User: The target is FK506-binding protein: MGGLIIEDLQEGFGKEAVKGKEITVHYTGWLENGTKFDSSLDRRQPLTITLGVGQVIKGWDEGFGGMKEGGKRKLTIPSEMGYGAHGAGGVIPPHATLIFEVELLKVYE

The starting binder is a nanobody: QVQLQESGGGLVQPGGSLRLSCAASGSTFNINSMGWYRQPPGKQREWVATIYYLGATKYADSVKGRFAISRDNAKNTVYLQMNDLKPEDTAVYYCNAFTIMGESWGQGTQVTVSS

Predicted structure:
């Protein structure tokens, strides 16, 4: 699948995010036009997920791979790896490309 | 899993008001936005209003100035104040919650605006 763009903004030095592991992250997401649609920072509550199991969009499951604790990335996610042709929740329009800045806070065993 | 329960629907005369409520339960910790959709008889479901975690709101053109969405983050509850109701507002109203993991829908509550 082409189209996922991963840019390392800051290299981490801790444990590495791999499929099947729980990870805790902060994130902010925008639409291409600059509209912020979600941020864990706004809630002051980081998110814990199991990576690589379809709990989140495909662009996340693939985009965190190889990232280490303390790292930050910018992810540009095409709609087919995001919320697709239908969008979501009156927040994500159909066919939307998503831009995330993410920070990996913790990798669990 | 987020579970949503709507309440407050009913029968009202044109020009009247109703207030819908929707309480979220379950895994509510990452709810980013909540909102309302409606399905008029014989038509497709349509978006009505959305409110983000920090309180920013968006409305469909057909309800601007008549409906007001609000939320109580401590109670994980969203409200829709519907004023100056018209027969065209007759629909099943659905609550929606969006998280980065996906969206959840309520079962719906009937609003009927009729003389």
């Amino acid at each position: 699948m082409g189209g996922l763009i991963i840019e390392d903004l800051q290299e981490g030095f801790g444990k590495e995010a791999v499929k099947g592991k729980e990870i805790t992250v902060h994130y902010t997401g925008w639409l291409e036009n600059g509209t912020k649609f979600d941020s864990s920072l706004d809630r002051r509550q980081p998110l814990t997920i199991t990576l690589g199991v379809g709990q989140v969009i495909k662009g996340w499951d693939e985009g965190f791979g190889g990232m280490k604790e303390g790292g930050k990335r910018k992810l540009t996610i095409p709609s087919e790896m995001g919320y697709g042709a239908h969008g979501a929740g009156g927040v994500i329009p159909p066919h939307a490309t998503l831009i995330f800045e993410v920070e990996l806070l913790k990798v669990y065993e | 899993q987020v579970q949503l329960q709507e309440s407050g629907g009913g029968l009202v005369q044109p020009g009247g008001s109703l207030r819908l409520s929707c309480a979220a339960s379950g895994s509510t910790f990452n709810i980013n936005s909540m909102g309302w959709y409606r399905q008029p008889p014989g038509k497709q479901r349509e978006w009505v209003a959305t409110i983000y975690y920090l309180g920013a709101t968006k409305y469909a053109d057909s309800v601007k100035g008549r409906f007001a969405i609000s939320r109580d983050n401590a109670k994980n509850t969203v409200y829709l104040q519907m004023n100056d109701l018209k027969p065209e507002d007759t629909a099943v109203y659905y609550c929606n919650a969006f998280t980065i993991m996906g969206e959840s829908w309520g079962q719906g509550t009937q609003v009927t605006v009729s003389s």

Where do they meet?

Reply: The site includes the target's aromatic Y27, F37, W60, Y83 and F100, its charged D38, D42 and R43, and its loop from A88 to I92. Numbering is sequential along each chain, with no antibody scheme. All structures here are computed, and every outcome comes from comparing predicted interface scores, not from measurement. Each variant is judged against the reference, the best design so far.

User: In the binder's CDR3, E103 lies against target A88 and hydrogen-bonds to the backbone of G89. What does E103R do?

Reply: It ranks far lower, and the prediction cannot place the binder with confidence. Glutamate can accept a hydrogen bond from the backbone, whereas arginine is a longer, positive donor, which may not suit this loop.

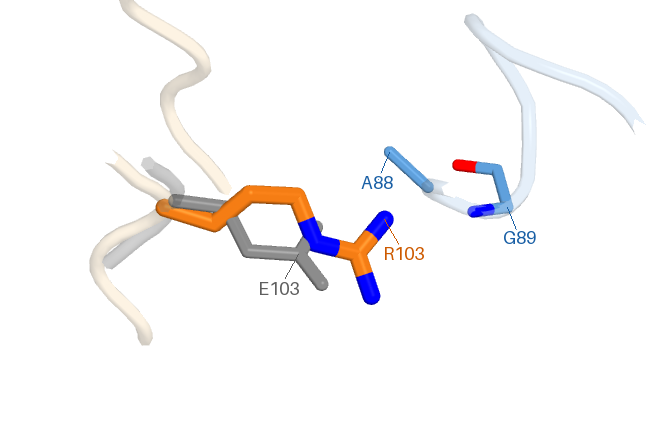
E103R beside target A88 and G89, with the old side chain gray, the new one orange and target residues blue. These views use one predicted model apiece and draw its polar contacts as dashes; a bond that most other predictions lack is treated as absent in the text.

User: Next is Y53R/I100T. In CDR2, Y53 rests on target D42 and R43. In CDR3, I100 sits against target Y27, W60 and F100, its backbone hydrogen-bonded to Y83.

Reply: The pair scores far below the reference, with no reliable pose. Threonine is small and polar for an aromatic pocket, and arginine could repel target R43, but either swap might be responsible.

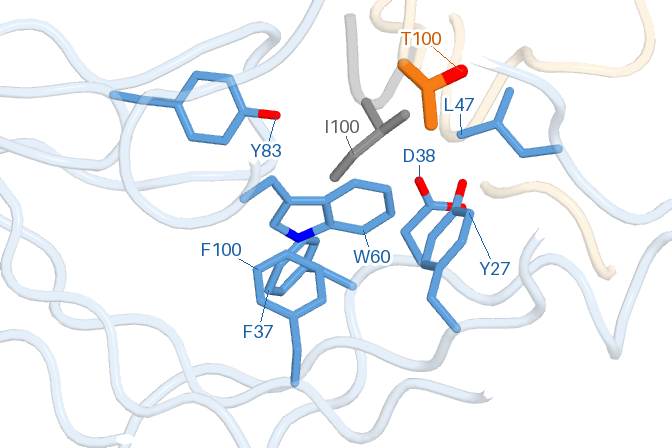
I100T laid onto the reference pose, among target residues including Y27, W60, Y83 and F100.

User: What about T99I, at a CDR3 residue that only grazes target Y83?

Reply: Computed binding goes down sharply. Isoleucine grazes Y83 too, so the contacts don't explain it. Perhaps threonine helps shape the loop.

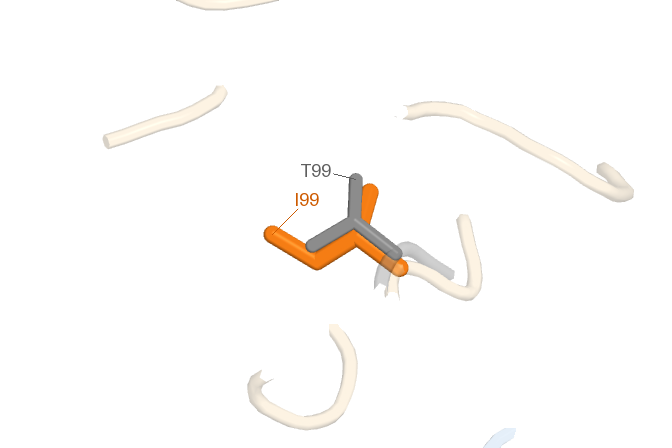
T99I, with no target residue near enough to be drawn.

User: And Y52L? That CDR2 tyrosine leans on target V91.

Reply: The modelled interface improves, and this becomes the reference. Leucine only brushes target F37 and V91, but target G89 gains a backbone hydrogen bond from binder S33 and packing from binder F98 and E103. The smaller side chain may let that target loop settle closer.

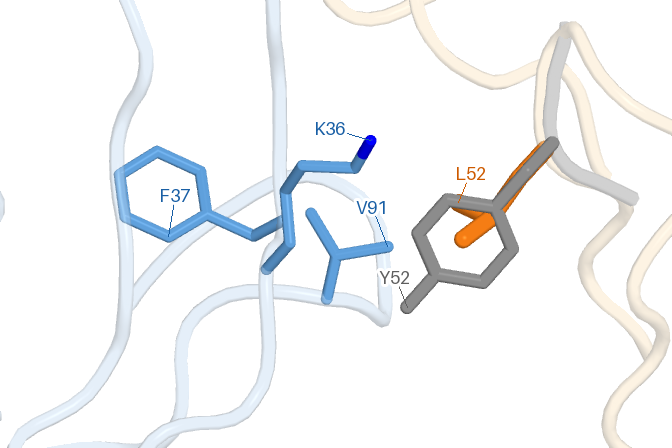
Y52L near target K36, F37 and V91.

User: Y53A removes the ring that lies on target D42 and R43. How does it fare?

Reply: It is far inferior by the score. Alanine keeps no lasting contact, binder L54 loses target D42, and binder E103 stops packing against target G89. The ring probably supports this whole edge of the interface.

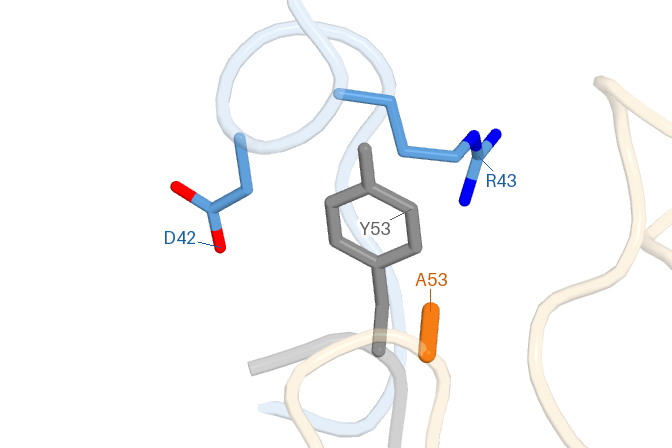
Y53A with target D42 and R43.

User: In CDR1, N32 hydrogen-bonds to the backbone of target F37 and touches D38. What happens with N32E?

Reply: It ranks higher and is carried forward with Y52L. Glutamate gives up that hydrogen bond, still touches D38, and forms a salt bridge with target R43. The bridge seems to outweigh both the like charge of D38 and the loss of binder E103's packing on target G89.

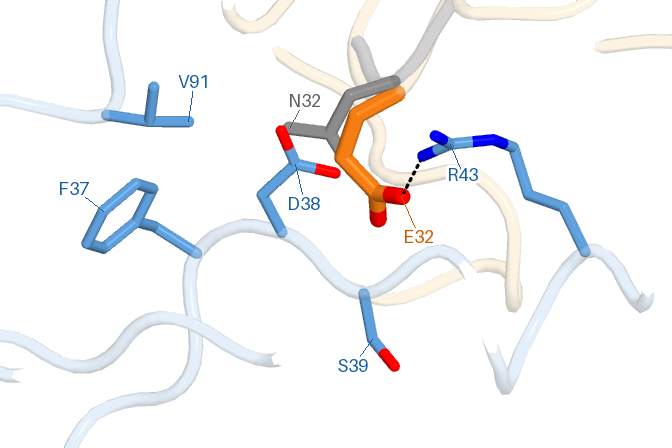
N32E with target F37, D38, S39, R43 and V91.

User: CDR3's M101 now contacts target I49. Does M101L matter?

Reply: The score is about level, so methionine stays. Leucine lies against target Q55 instead, and binder E103 regains its packing on target G89. Either hydrophobic side chain appears to find a partner here.

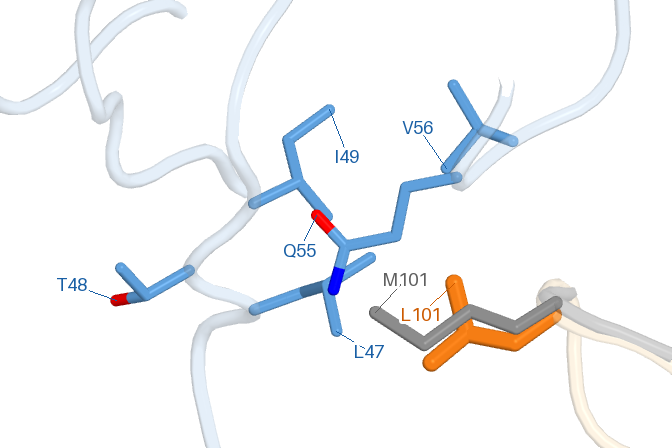
M101L near target L47, I49, Q55 and V56.

User: Consider N30T/Y53H. CDR1's N30 rests on target L47, and Y53 on target D42 and R43.

Reply: This variant scores below the reference. Threonine barely reaches R43 and L47, histidine keeps only R43, and binder M101 shifts from target I49 to L47. Thinner packing at both positions is a plausible cause, though their shares can't be separated.

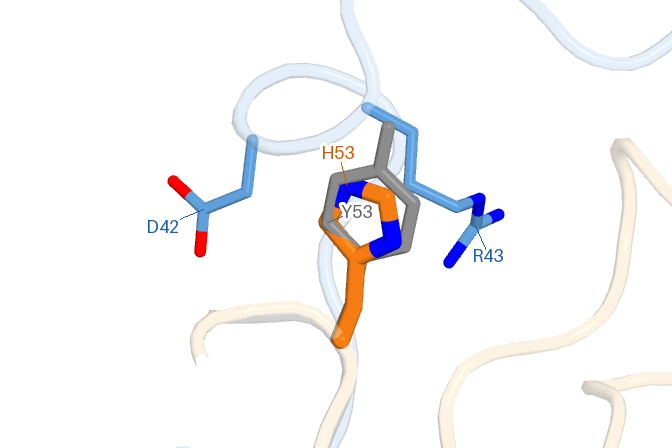
Y53H beside target D42 and R43.

User: What about Y53F, which takes only the hydroxyl off the ring lying on those two target residues?

Reply: Computed binding hardly moves, and tyrosine is kept. Phenylalanine covers both D42 and R43. Taken with the alanine result, this suggests that the ring matters and the hydroxyl adds little.

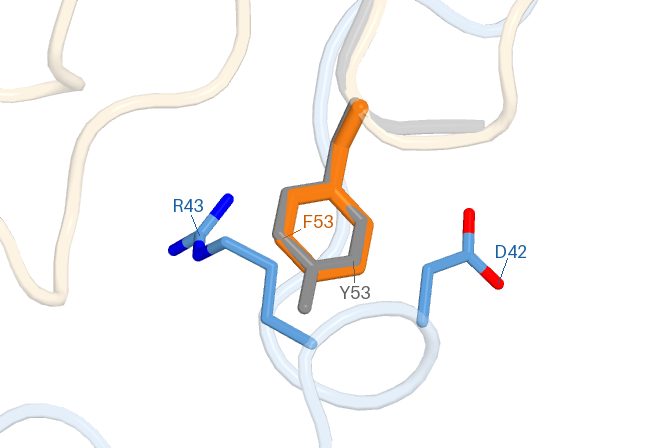
Y53F beside target D42 and R43.

User: T50 in CDR2 lightly touches target G90 and V91. What does T50S give?

Reply: It ranks about the same, leaving the reference unchanged. Serine skims target G89 and G90, while binder S33 picks up target V91. The missing methyl group apparently contributes little.

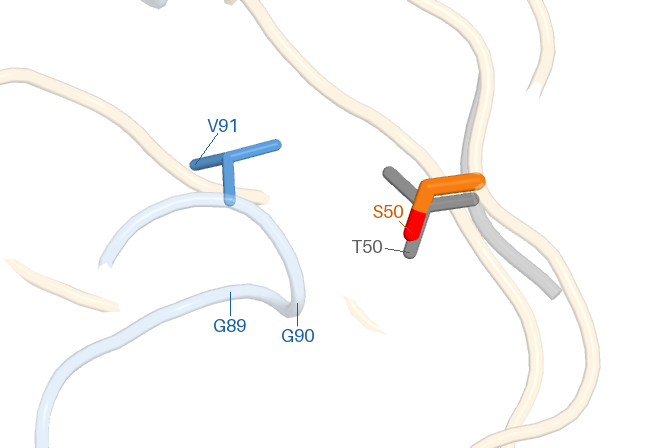
T50S near target G89, G90 and V91.

User: Now E32R/Y53F. E32 bridges to target R43 and lies against D38, while Y53 covers target D42 and R43.

Reply: The modelled interface deteriorates greatly. Arginine forms a salt bridge with target D38 and a hydrogen bond to Y27, but brings positive charge close to R43. Phenylalanine keeps only R43, binder I100 loses target Y27, and binder M101 loses target I49. Since Y53F alone is neutral, E32R is the likely cause: its new bridge may come at the expense of CDR3's seating.

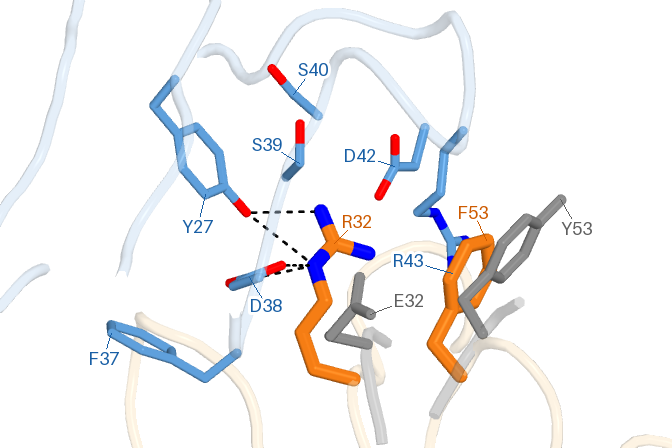
E32R/Y53F with target residues including Y27, D38, D42 and R43.

User: E32N/L54D changes that same bridging glutamate, along with the CDR2 leucine that touches target D42. What follows?

Reply: It ranks much lower. Asparagine hydrogen-bonds to target D38 and the F37 backbone, but the R43 bridge is gone. Aspartate makes no stable contact, although binder Y53 gains a hydrogen bond to D42. Asparagine has already scored below glutamate here, and an acid beside target D42 could add repulsion.

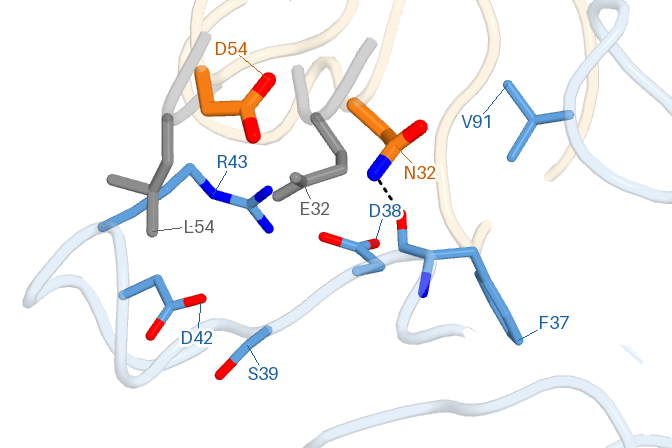
E32N/L54D with target residues including F37, D38, D42 and R43.

User: And I31G/L54V? CDR1's I31 just brushes target R43, and L54 touches target D42.

Reply: Computed binding goes down a long way. Both of those contacts persist, and binder T50 and T99 even gain hydrogen bonds, but binder I100 loses target Y27 and binder M101 loses target I49. Glycine might loosen CDR1, or valine might shift CDR2; neither is tested alone.

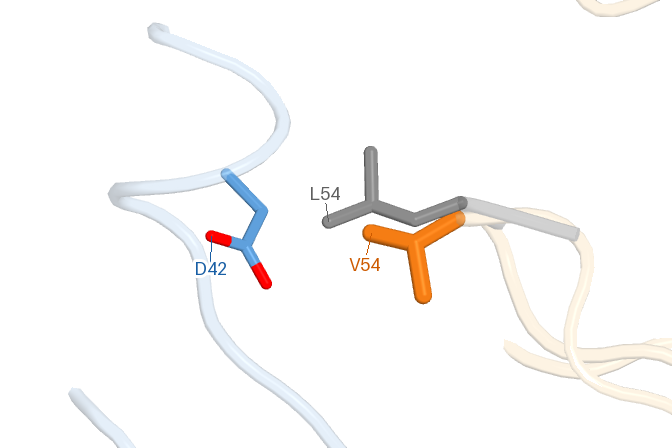
L54V next to target D42.

User: F29S/S33Q makes two swaps in CDR1. F29 lies on target Q45 with a backbone hydrogen bond to R43, and S33 is in slight contact with target V91.

Reply: This pair is superior by the score and becomes the reference. Serine keeps Q45 but not the hydrogen bond. Glutamine packs against V91 and hydrogen-bonds to the backbones of target F37 and G90, while binder E32 gains a bond to the backbone of target S39. Binder Y37 gives up its bond to target G90, and binder F98 leaves V91. Glutamine's reach across two target loops is a plausible reason, but the swaps share the credit.

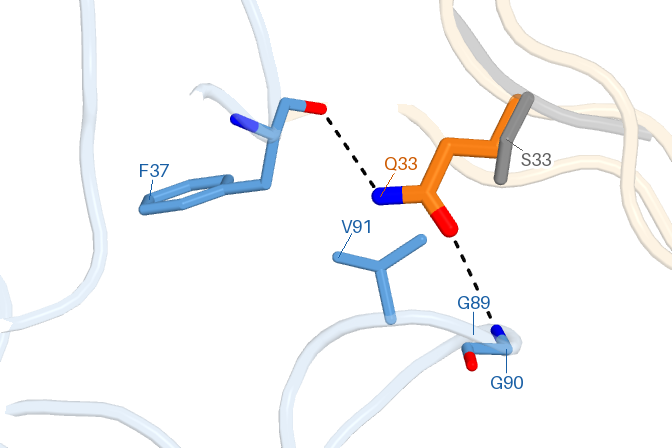
S33Q with target F37, G89, G90 and V91.

User: E32 now has that S39 bond and its R43 bridge, yet sits near the target's acidic D38 and D42. How does E32K do?

Reply: It scores far below the reference, and no dependable pose emerges. As with arginine, a positive side chain seems unwelcome despite the nearby acids, probably because it replaces attraction to R43 with repulsion.

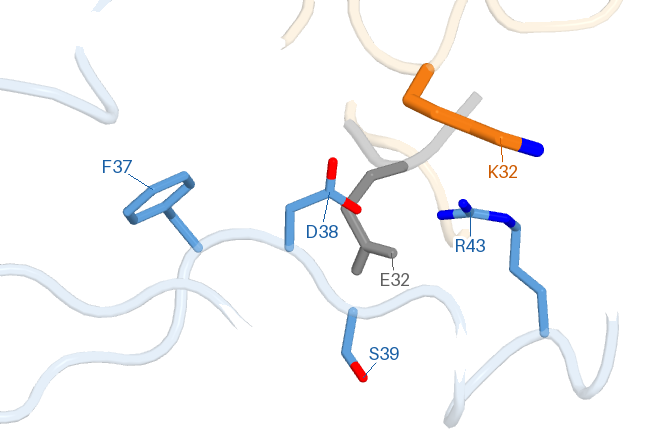
E32K near target F37, D38, S39 and R43.

User: What of N96R, where the CDR3 asparagine barely reaches target G89?

Reply: The modelled interface deteriorates. Arginine only skims target A88 and G89. Binder W47 and T50 gain hydrogen bonds to the G89 backbone, but binder E32 and Q33 lose theirs to target S39 and F37. The bulkier residue may tilt the binder away from its CDR1 contacts.

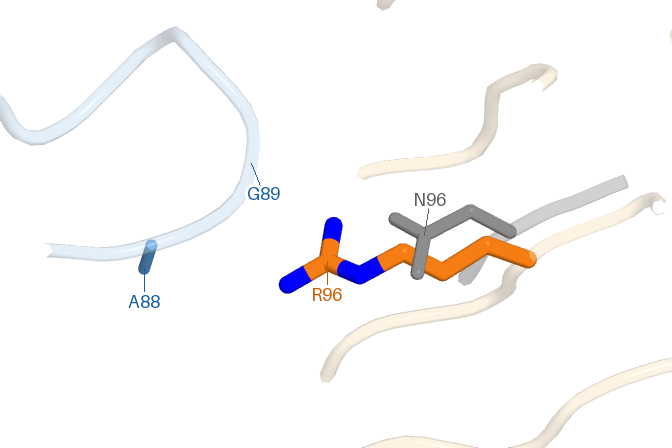
N96R near target A88 and G89.

User: Take S29F/F98H. S29 touches target Q45, and CDR3's F98 packs against target F37, D38, Y83, A88, G89 and I92.

Reply: It is inferior by the score. The restored phenylalanine finds no steady partner, and histidine keeps only Y83 and A88. Hydrogen bonds to the target's G89 and G90 also rearrange, with binder Q33 and Y37 losing theirs and binder T50 and K58 gaining them. A smaller, more polar ring probably fills this largely hydrophobic patch less well, though S29F may contribute.

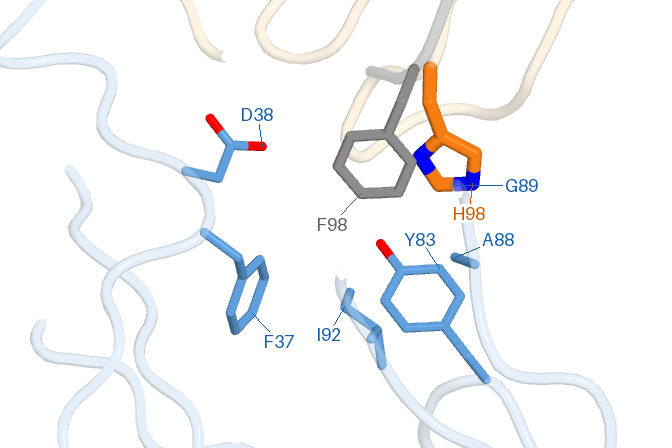
F98H among target F37, D38, Y83, A88, G89 and I92.

User: Which design comes out best overall?

Reply: The one carrying F29S/N32E/S33Q/Y52L, which ranks far higher than the start and has a confidently predicted interface: QVQLQESGGGLVQPGGSLRLSCAASGSTSNIEQMGWYRQPPGKQREWVATILYLGATKYADSVKGRFAISRDNAKNTVYLQMNDLKPEDTAVYYCNAFTIMGESWGQGTQVTVSS

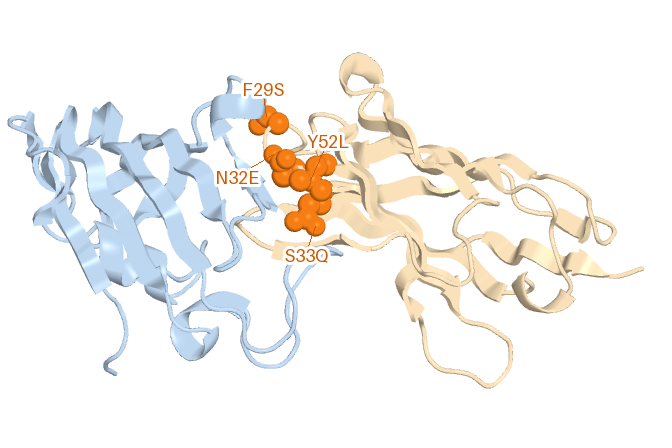
The final complex, with the target pale blue, the binder pale orange and the side chains that differ from the start as orange spheres.

User: So what does this target want from a binder?

Reply: The predictions favor a hydrophobic CDR3 core, with I100 against target Y27, W60 and F100, and F98 against target F37, Y83 and I92. Both are probed only in paired swaps, so their importance is inferred largely from contacts. Beside target R43, the predictions favor glutamate at binder position 32 and a tyrosine or phenylalanine ring at 53.

Along the target's A88 to I92 loop, they favor binder E103, leucine over tyrosine at 52, and glutamine at 33, tested only together with serine at 29. Binder position 50 tolerates serine, and 101 tolerates leucine.

For predicted binding, avoid positive side chains at binder positions 32, 96 and 103, alanine at 53 and isoleucine at 99. Paired swaps also counsel caution with glycine at 31, with shortening or charging L54, and with polar replacements at 98 and 100.